# An antibody interface on a clostridial TIGR04540 family protein

A loop glutamate, with a charged side chain that can accept hydrogen bonds from several directions, was the most distinctive residue of the site. The target, a TIGR04540 family protein from Clostridium, was paired with an antibody Fv. All structures and outcomes described here were computed, and none came from an assay.

Target sequence: MNNYILYPKSVVQLADEIKKLCDNYWQNNISADEVKKYIEIWARDTEFLFYNNEVKEESLNKSIKKIIGKKRINLIFTLLKK

Starting Fv: VH: DVQLQESGPSLVKPSQTLSLTCSVTGDSIEYSHNSWIRKFPGNRLEYMGYVYVFDGTYYNPSLKSRISITRDTSKNQYYLDLNSVTTEDTATYYCANDQVRYWGQGTLVTVSA VL: DIVLTQSPATLSVTPGNSVSLSCRASQSISDLFHWYQQKSHESPRLLIKYVSRLESGIPSRFRGRGRGTRFRLSINSVETEDFGMYFCQQNDNYPFTFGGGTKLEIK

Here is the predicted structure of the unmutated complex.
Amino acid sequence: MNNYILYPKSVVQLADEIKKLCDNYWQNNISADEVKKYIEIWARDTEFLFYNNEVKEESLNKSIKKIIGKKRINLIFTLLKK
Amino acid sequence: DVQLQESGPSLVKPSQTLSLTCSVTGDSIEYSHNSWIRKFPGNRLEYMGYVYVFDGTYYNPSLKSRISITRDTSKNQYYLDLNSVTTEDTATYYCANDQVRYWGQGTLVTVSA
Amino acid sequence: DIVLTQSPATLSVTPGNSVSLSCRASQSISDLFHWYQQKSHESPRLLIKYVSRLESGIPSRFRGRGRGTRFRLSINSVETEDFGMYFCQQNDNYPFTFGGGTKLEIK
Repeated sequence: MNNYILYPKSVVQLADEIKKLCDNYWQNNISADEVKKYIEIWARDTEFLFYNNEVKEESLNKSIKKIIGKKRINLIFTLLKK
Repeated sequence: DVQLQESGPSLVKPSQTLSLTCSVTGDSIEYSHNSWIRKFPGNRLEYMGYVYVFDGTYYNPSLKSRISITRDTSKNQYYLDLNSVTTEDTATYYCANDQVRYWGQGTLVTVSA
Repeated sequence: DIVLTQSPATLSVTPGNSVSLSCRASQSISDLFHWYQQKSHESPRLLIKYVSRLESGIPSRFRGRGRGTRFRLSINSVETEDFGMYFCQQNDNYPFTFGGGTKLEIK
């Protein structure tokens, strides 16, 4: 049902998975903890998501920011603060 | 200071397995991508693959059936095995640490009958 | 696979002059794109990470820029220690690939 690619092959593929993740959260299909879990997995397991593997907004890949948009960026970092 | 050092044979016969070790000092390999890169005669570089946290791996598809990259975090070492080598595998082999920031000195491996 | 095409293959320059090296990607990529230098008898050295971020210890005469498919490395006032091979590299998409290199040599 909520199938996400854990090992995306490209920055764009990861960005598309992140969009799906955020949209599922807004639809109440997954919890805040589930969102944090997937973001942490991708941050740990890929070089795509964060520059130098630094989990903070200023280190988020610029192409991913552009694809996922400001609302999803705000959601992710709001949830990571909790 | 992080240092990487390749070790292994400099001469391997065709059809055999090339095995190399990367020894790392100055930082732990546990949470970094532990990569192998080779440079062919003529200055062409190839990213061969890496081993990663929990022994996850990525291999270049051109090498997928022949390559294995493993590690031993207790020794702070990681390894390359390349099966069924041919003369086209003659190259200088480099190990490189997380995000290819630190490189070993390189070791020339010649594949010759 | 993403092909990185570097030009020119060889660039001859008199020390003190400035140069610019080109790297083109076969498709648009993110800024997961880096420059390496390799001098004779040495291992490659990371110069610039993420298109434009100078690695610690690299002189400010090196500058990277670019986006999409077009990337450049500039060296202002080339010094004798700058001669050698320069490679671009992308890790935007598997497999990760390098450019064919540009040899910077004394004129």

Residues are numbered sequentially along each chain, not by an antibody scheme. Binder residues are marked HC (heavy chain) or LC (light chain), and unmarked residues, such as that glutamate, Glu47, belong to the target. Each variant was made from and compared with the template, the best design up to that point.

## Glu47 and its surroundings

The first variant combined HC Tyr52Asn and HC Gln99Asn. The CDR-H2 tyrosine had rested against Arg44 and Asp45 and hydrogen-bonded to the Arg44 backbone, while the CDR-H3 glutamine lay against Glu47 and bonded to Asn53. Prediction placed the variant far below the template, with no reliable pose. Both swaps shortened a side chain, perhaps leaving a partner out of reach.

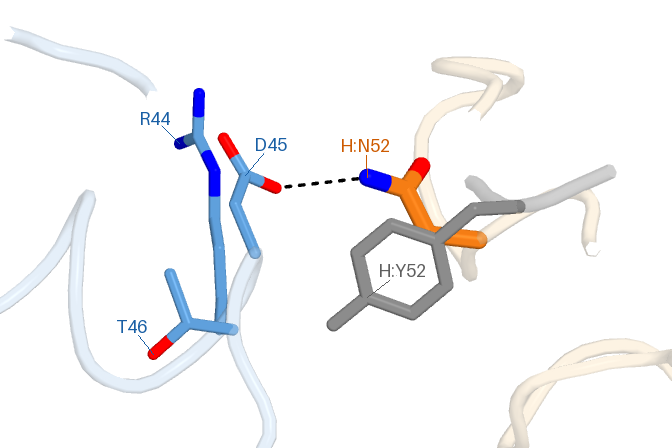
HC Tyr52Asn near Arg44, Asp45 and Thr46, with the old side chain gray, the new one orange and target residues blue. Only one of the repeated predictions is pictured each time, with dashes for its possible hydrogen bonds; a bond that most other predictions lack is treated as absent in the text.

HC His33Lys was next paired with LC Asp92Asn. The CDR-H1 histidine had hydrogen-bonded to Glu47, and the CDR-L3 aspartate lay against Val11, bonded backbone to backbone. The change was predicted to hurt binding. Its pose was uncertain, leaving no contacts to explain the loss.

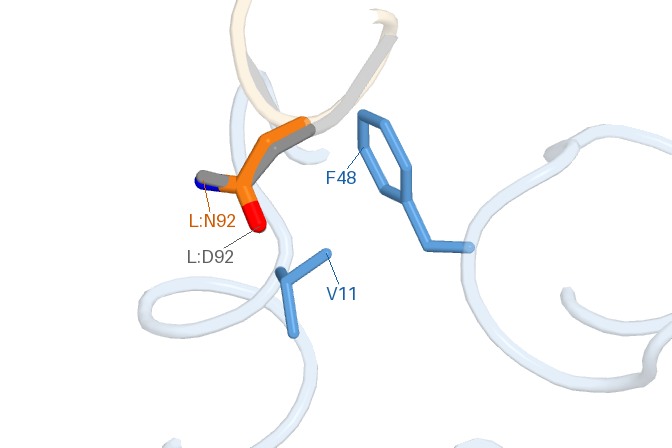
LC Asp92Asn near Val11 and Phe48.

LC Asp31Trp and LC Asn91Ser replaced a CDR-L1 hydrogen-bond partner of Tyr51 and a CDR-L3 partner of Glu47. Expected binding fell sharply, and no dependable pose emerged. Tryptophan may have been too bulky for a place that held a small acid.

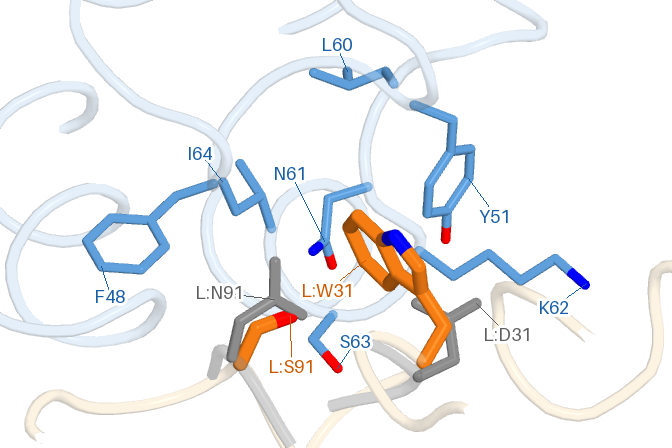
LC Asp31Trp and LC Asn91Ser with Phe48, Tyr51 and the Leu60 to Ile64 stretch.

HC His33Lys was then tried alone, again replacing the histidine against Glu47. It was computed to be about level with the template and was not kept. Lysine formed a salt bridge with Glu47, apparently an even trade for the hydrogen bond. The earlier loss therefore seemed to involve LC Asp92Asn or the pairing.

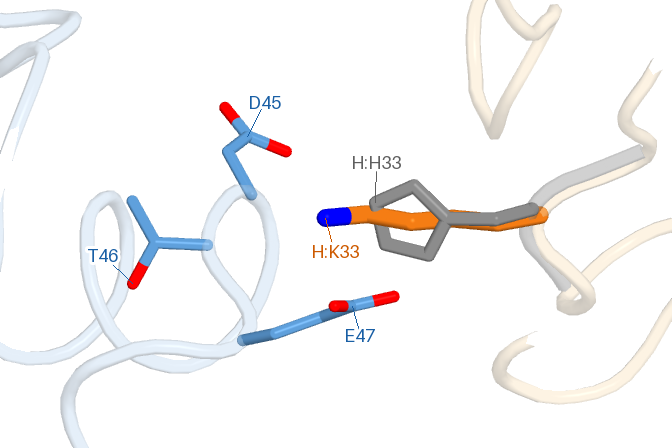
HC His33Lys beside Asp45, Thr46 and Glu47.

## The Tyr51 flank and the Arg44 edge

LC Ser30Asn altered a CDR-L1 contact with Val11, and LC Tyr50Phe removed the hydroxyl from a CDR-L2 residue that lay against Tyr51 and bonded to the Asn52 backbone. The change was roughly neutral for predicted binding and was not adopted. The pose differed, however: LC Phe50 met Met1, and LC Asn30 had no lasting partner. The tie thus did not show that the hydroxyl was dispensable at the original site.

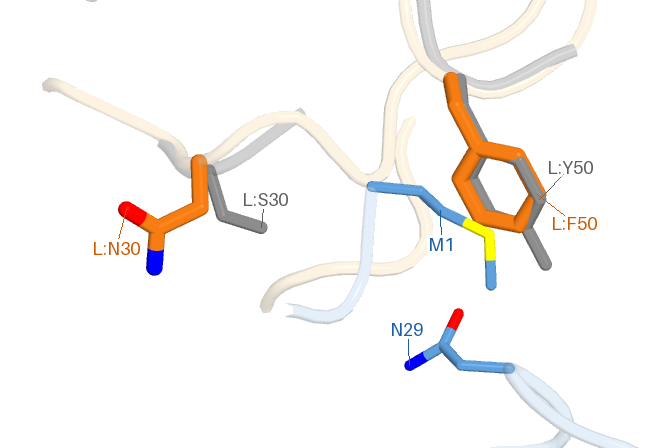
LC Tyr50Phe and LC Ser30Asn, with Met1 and Asn29 drawn.

HC His33Leu and LC Tyr50Lys replaced residues bonded to Glu47 and the Asn52 backbone, respectively. Modelled binding dropped steeply, with no convincing pose. Leucine cannot donate a side-chain hydrogen bond, and lysine offers Tyr51 no ring, so either swap could have been responsible.

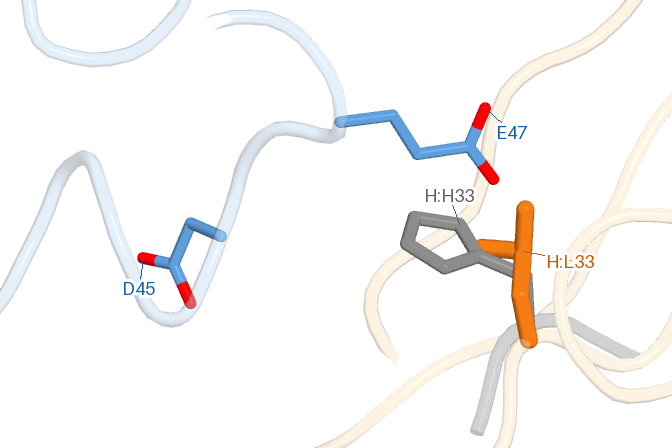
HC His33Leu beside Asp45 and Glu47.

LC Arg53Leu and LC Asn93Thr changed a CDR-L2 contact with Tyr51 and a CDR-L3 contact with Ser10. The pair fell far below the template in prediction and could not be placed reliably. Lost charge at the former position or branching at the latter might have mattered.

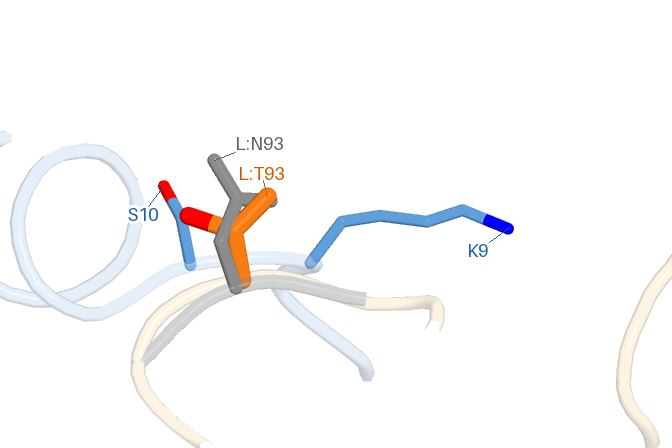
LC Asn93Thr beside Lys9 and Ser10.

LC Arg53Tyr alone put a ring where the arginine had lain against Tyr51. It was predicted to weaken binding, and the pose remained unresolved. Together with the leucine variant, this suggested a preference for a long, positive side chain.

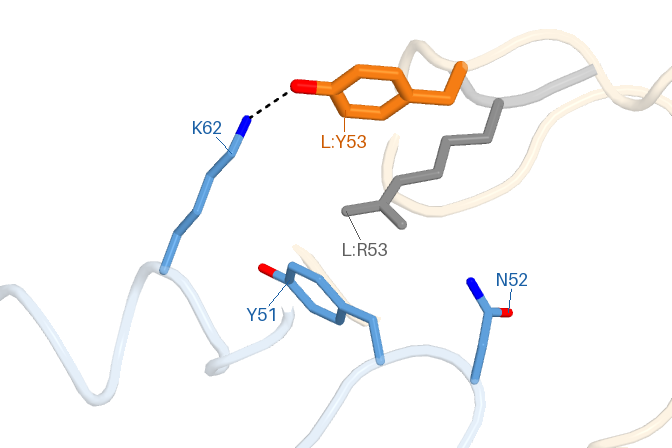
LC Arg53Tyr with Tyr51, Asn52 and Lys62.

HC Tyr52Arg changed the residue against Arg44 and Asp45, while HC Arg101Phe replaced a CDR-H3 hydrogen-bond donor to Asn52. Computed binding was far down, without a trustworthy pose. Repulsion from Arg44 and loss of the donor were both plausible causes.

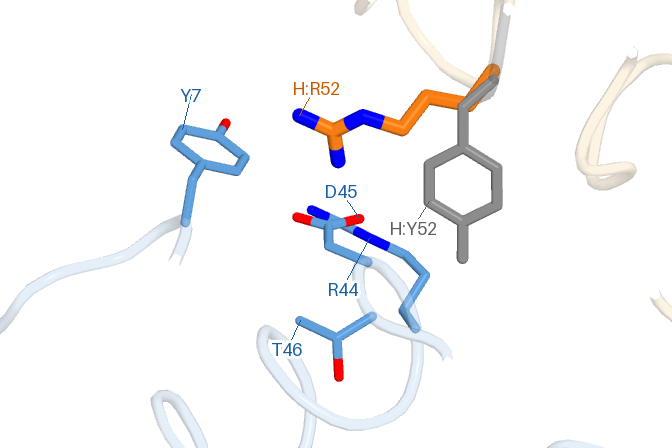
HC Tyr52Arg with Tyr7, Arg44, Asp45 and Thr46.

## The third CDRs and their neighbours

HC Gln99Asn and LC Asn91Ser together shortened residues that touched Glu47, the former also bonding to Asn53. Prediction placed this variant above the template, which it replaced. HC Asn99 kept its contacts, whereas LC Ser91 only grazed Glu47 and Phe48. Since a hydrogen bond was lost, the contacts did not explain the gain. The result did point to HC Tyr52Asn and LC Asp31Trp as the likelier liabilities in the earlier pairings.

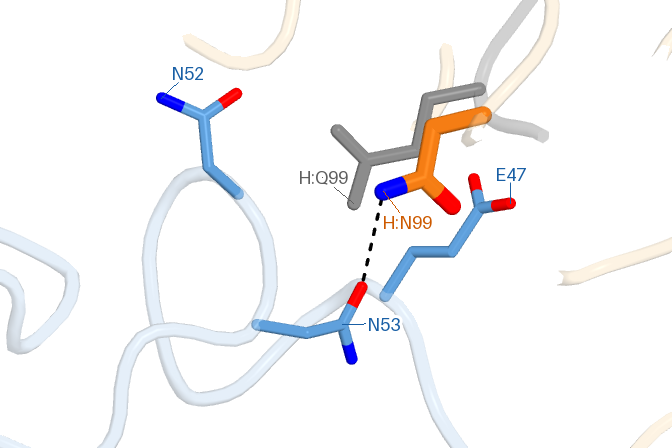
HC Gln99Asn with Glu47, Asn52 and Asn53.

HC Tyr52Lys removed the ring against Arg44 and Asp45, and LC Asp92Gly removed the side chain at the Val11 contact. The change was expected to hurt binding badly, and no firm pose was found. Glycine can still make backbone bonds, but may have loosened the loop presenting them.

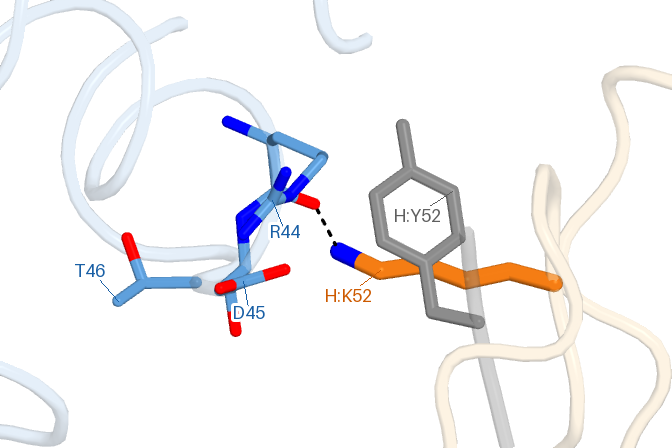
HC Tyr52Lys near Arg44, Asp45 and Thr46.

LC Ser30Pro replaced a residue now only brushing Val11, Asn61 and Ser63, and LC Asn93Asp put a charge against Ser10. Predicted binding declined steeply, with the pose undetermined. Proline might have distorted CDR-L1, although the aspartate could not be excluded.

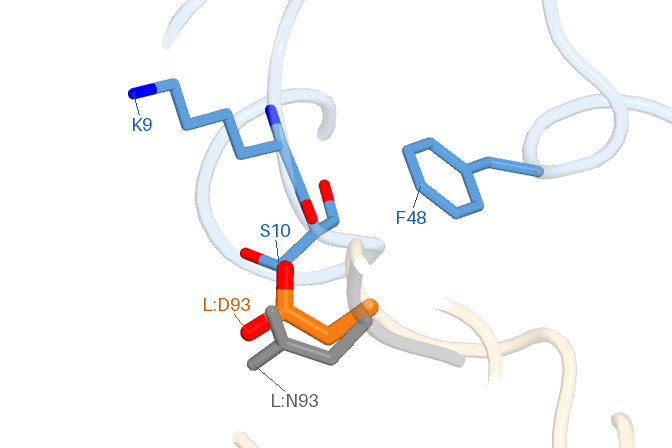
LC Asn93Asp with Lys9, Ser10 and Phe48.

HC Arg101His shortened the donor to Asn52 and was combined with LC Asp92Gly at the Val11 contact. Modelling put the variant far beneath the template and gave no settled pose. Glycine again came under suspicion, though it was never tested alone.

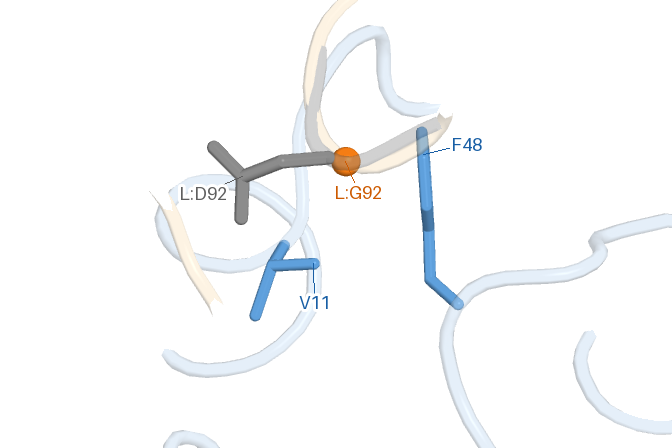
LC Asp92Gly near Val11 and Phe48.

## From Tyr7 to Val11, and across to Glu47

HC His33Lys, at the Glu47 contact, returned alongside HC Gly56Asp, at a CDR-H2 position with no regular target partner. The change helped predicted binding and became the template. HC Lys33 formed a salt bridge with Glu47 and bonded to the Asp45 backbone. HC Asp56 lay against Tyr7 and formed a salt bridge with Lys9, which HC Tyr50 and HC Tyr58 also engaged. Hydrogen bonds from HC Asn99, HC Arg101 and LC Asp31 were lost. Because the lysine alone had been neutral on an earlier template, the new grip on Lys9 was a plausible source of the gain.

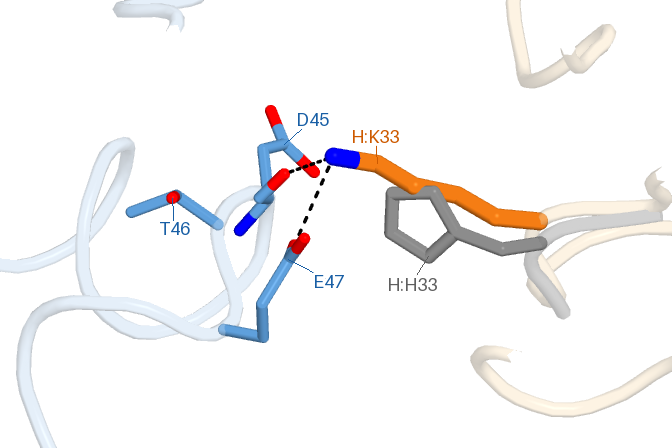
HC His33Lys with Asp45, Thr46 and Glu47.

LC Asp92Asn and LC Asn93Glu shifted a negative charge along CDR-L3, from the Val11 contact to the Ser10 contact. Computed binding rose, and both swaps were carried forward. Each residue kept its contacts. Elsewhere, LC Ser30 bonded to Asn61, LC Asp31 met Lys62 and LC Tyr50 settled against Asn52, while LC Leu32 left Val11 and LC Arg53 left Tyr51. A reseated light chain may explain the gain. As LC Asp92Asn had earlier accompanied a loss, its effect probably depended on context.

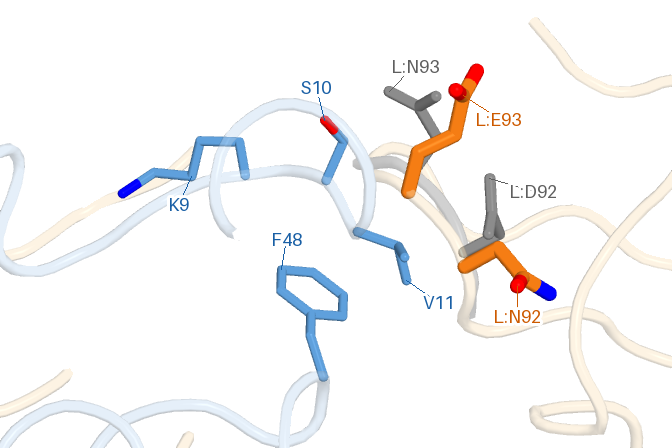
LC Asp92Asn and LC Asn93Glu with Lys9, Ser10, Val11 and Phe48.

HC Asn99Asp placed an acid at a Glu47 contact. With it, LC Tyr94Asn replaced a CDR-L3 residue that lay against Lys9, Glu47 and Phe48, bonding to Glu47 and, through the backbone, to Lys9. Prediction placed the pair far below the template, with no credible pose. Charge repulsion and lost aromatic packing could each have contributed.

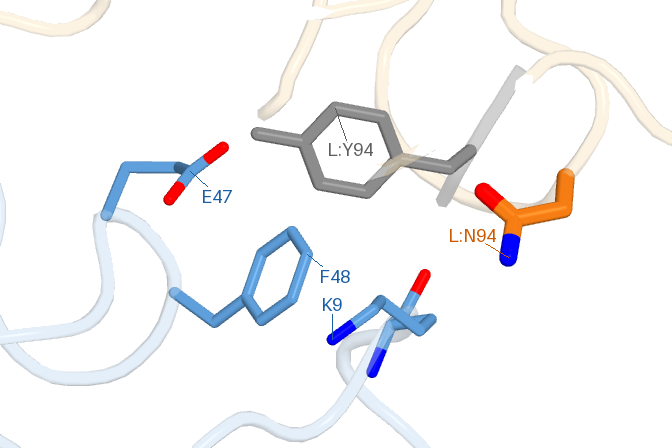
LC Tyr94Asn with Lys9, Glu47 and Phe48.

LC Phe96Leu alone replaced a CDR-L3 ring that pressed against Glu47. The swap was predicted to help binding and was kept. Leucine made no persistent target contact, but LC Tyr50 gained a hydrogen bond to Glu47 and LC Arg53 a salt bridge with Glu54. Glu47 lost its salt bridge with HC Lys33 and its bond to LC Tyr94, and LC Asn92 no longer packed against Val11. The smaller side chain may have let the glutamate and its neighbours settle differently.

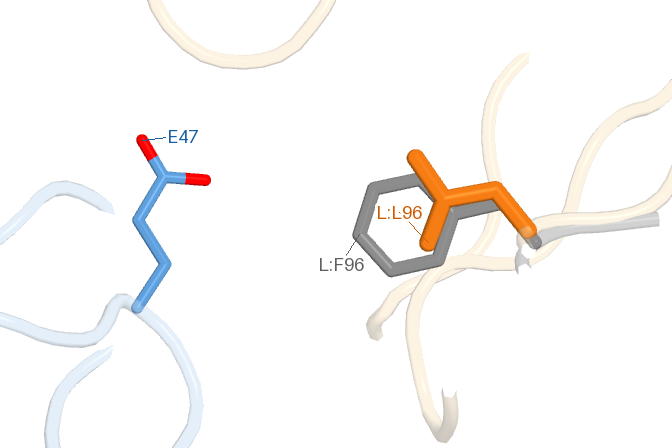
LC Phe96Leu beside Glu47.

## The assembled interface

The best design carried HC His33Lys, HC Gly56Asp and HC Gln99Asn, with LC Asn91Ser, LC Asp92Asn, LC Asn93Glu and LC Phe96Leu. It was predicted to bind far better than the starting Fv, and its interface was modelled with confidence.

Final Fv: VH: DVQLQESGPSLVKPSQTLSLTCSVTGDSIEYSKNSWIRKFPGNRLEYMGYVYVFDDTYYNPSLKSRISITRDTSKNQYYLDLNSVTTEDTATYYCANDNVRYWGQGTLVTVSA VL: DIVLTQSPATLSVTPGNSVSLSCRASQSISDLFHWYQQKSHESPRLLIKYVSRLESGIPSRFRGRGRGTRFRLSINSVETEDFGMYFCQQSNEYPLTFGGGTKLEIK

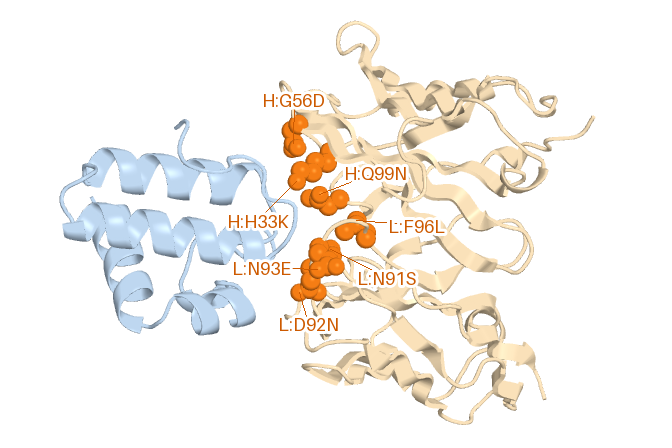
The final complex, with the target pale blue, the binder pale orange and side chains that differ from the start shown as orange spheres.

Around Glu47, the predictions favored hydrogen-bond donors, HC Asn99 and LC Tyr50, with a smaller serine at LC 91 and leucine at LC 96. HC Asp98 remained close to the glutamate, a possible repulsion that no variant addressed. Asp45 was held by HC Lys33 and HC Tyr52, and Lys9 by an acid, HC Asp56, supported by HC Tyr50 and HC Tyr58.

On the light chain, the favored arrangement kept backbone bonds from LC Asn92 to Val11 and from LC Tyr94 to Lys9, with LC Glu93 against Ser10. LC Leu32, LC Tyr50 and LC Tyr94 supplied packing for Phe48 and Tyr51, and LC Lys49 bonded to Asn52. Complementary charges lined the edge, with LC Asp31 facing Lys62 and LC Arg53 facing Glu54.

The clearest single warning was against replacing LC Arg53 with tyrosine. On the weaker evidence of paired swaps, the predictions also disfavored losing the rings of HC Tyr52 or LC Tyr94, replacing HC Arg101, and introducing leucine at HC 33, an acid at HC 99, proline at LC 30, tryptophan at LC 31, lysine at LC 50 or glycine at LC 92.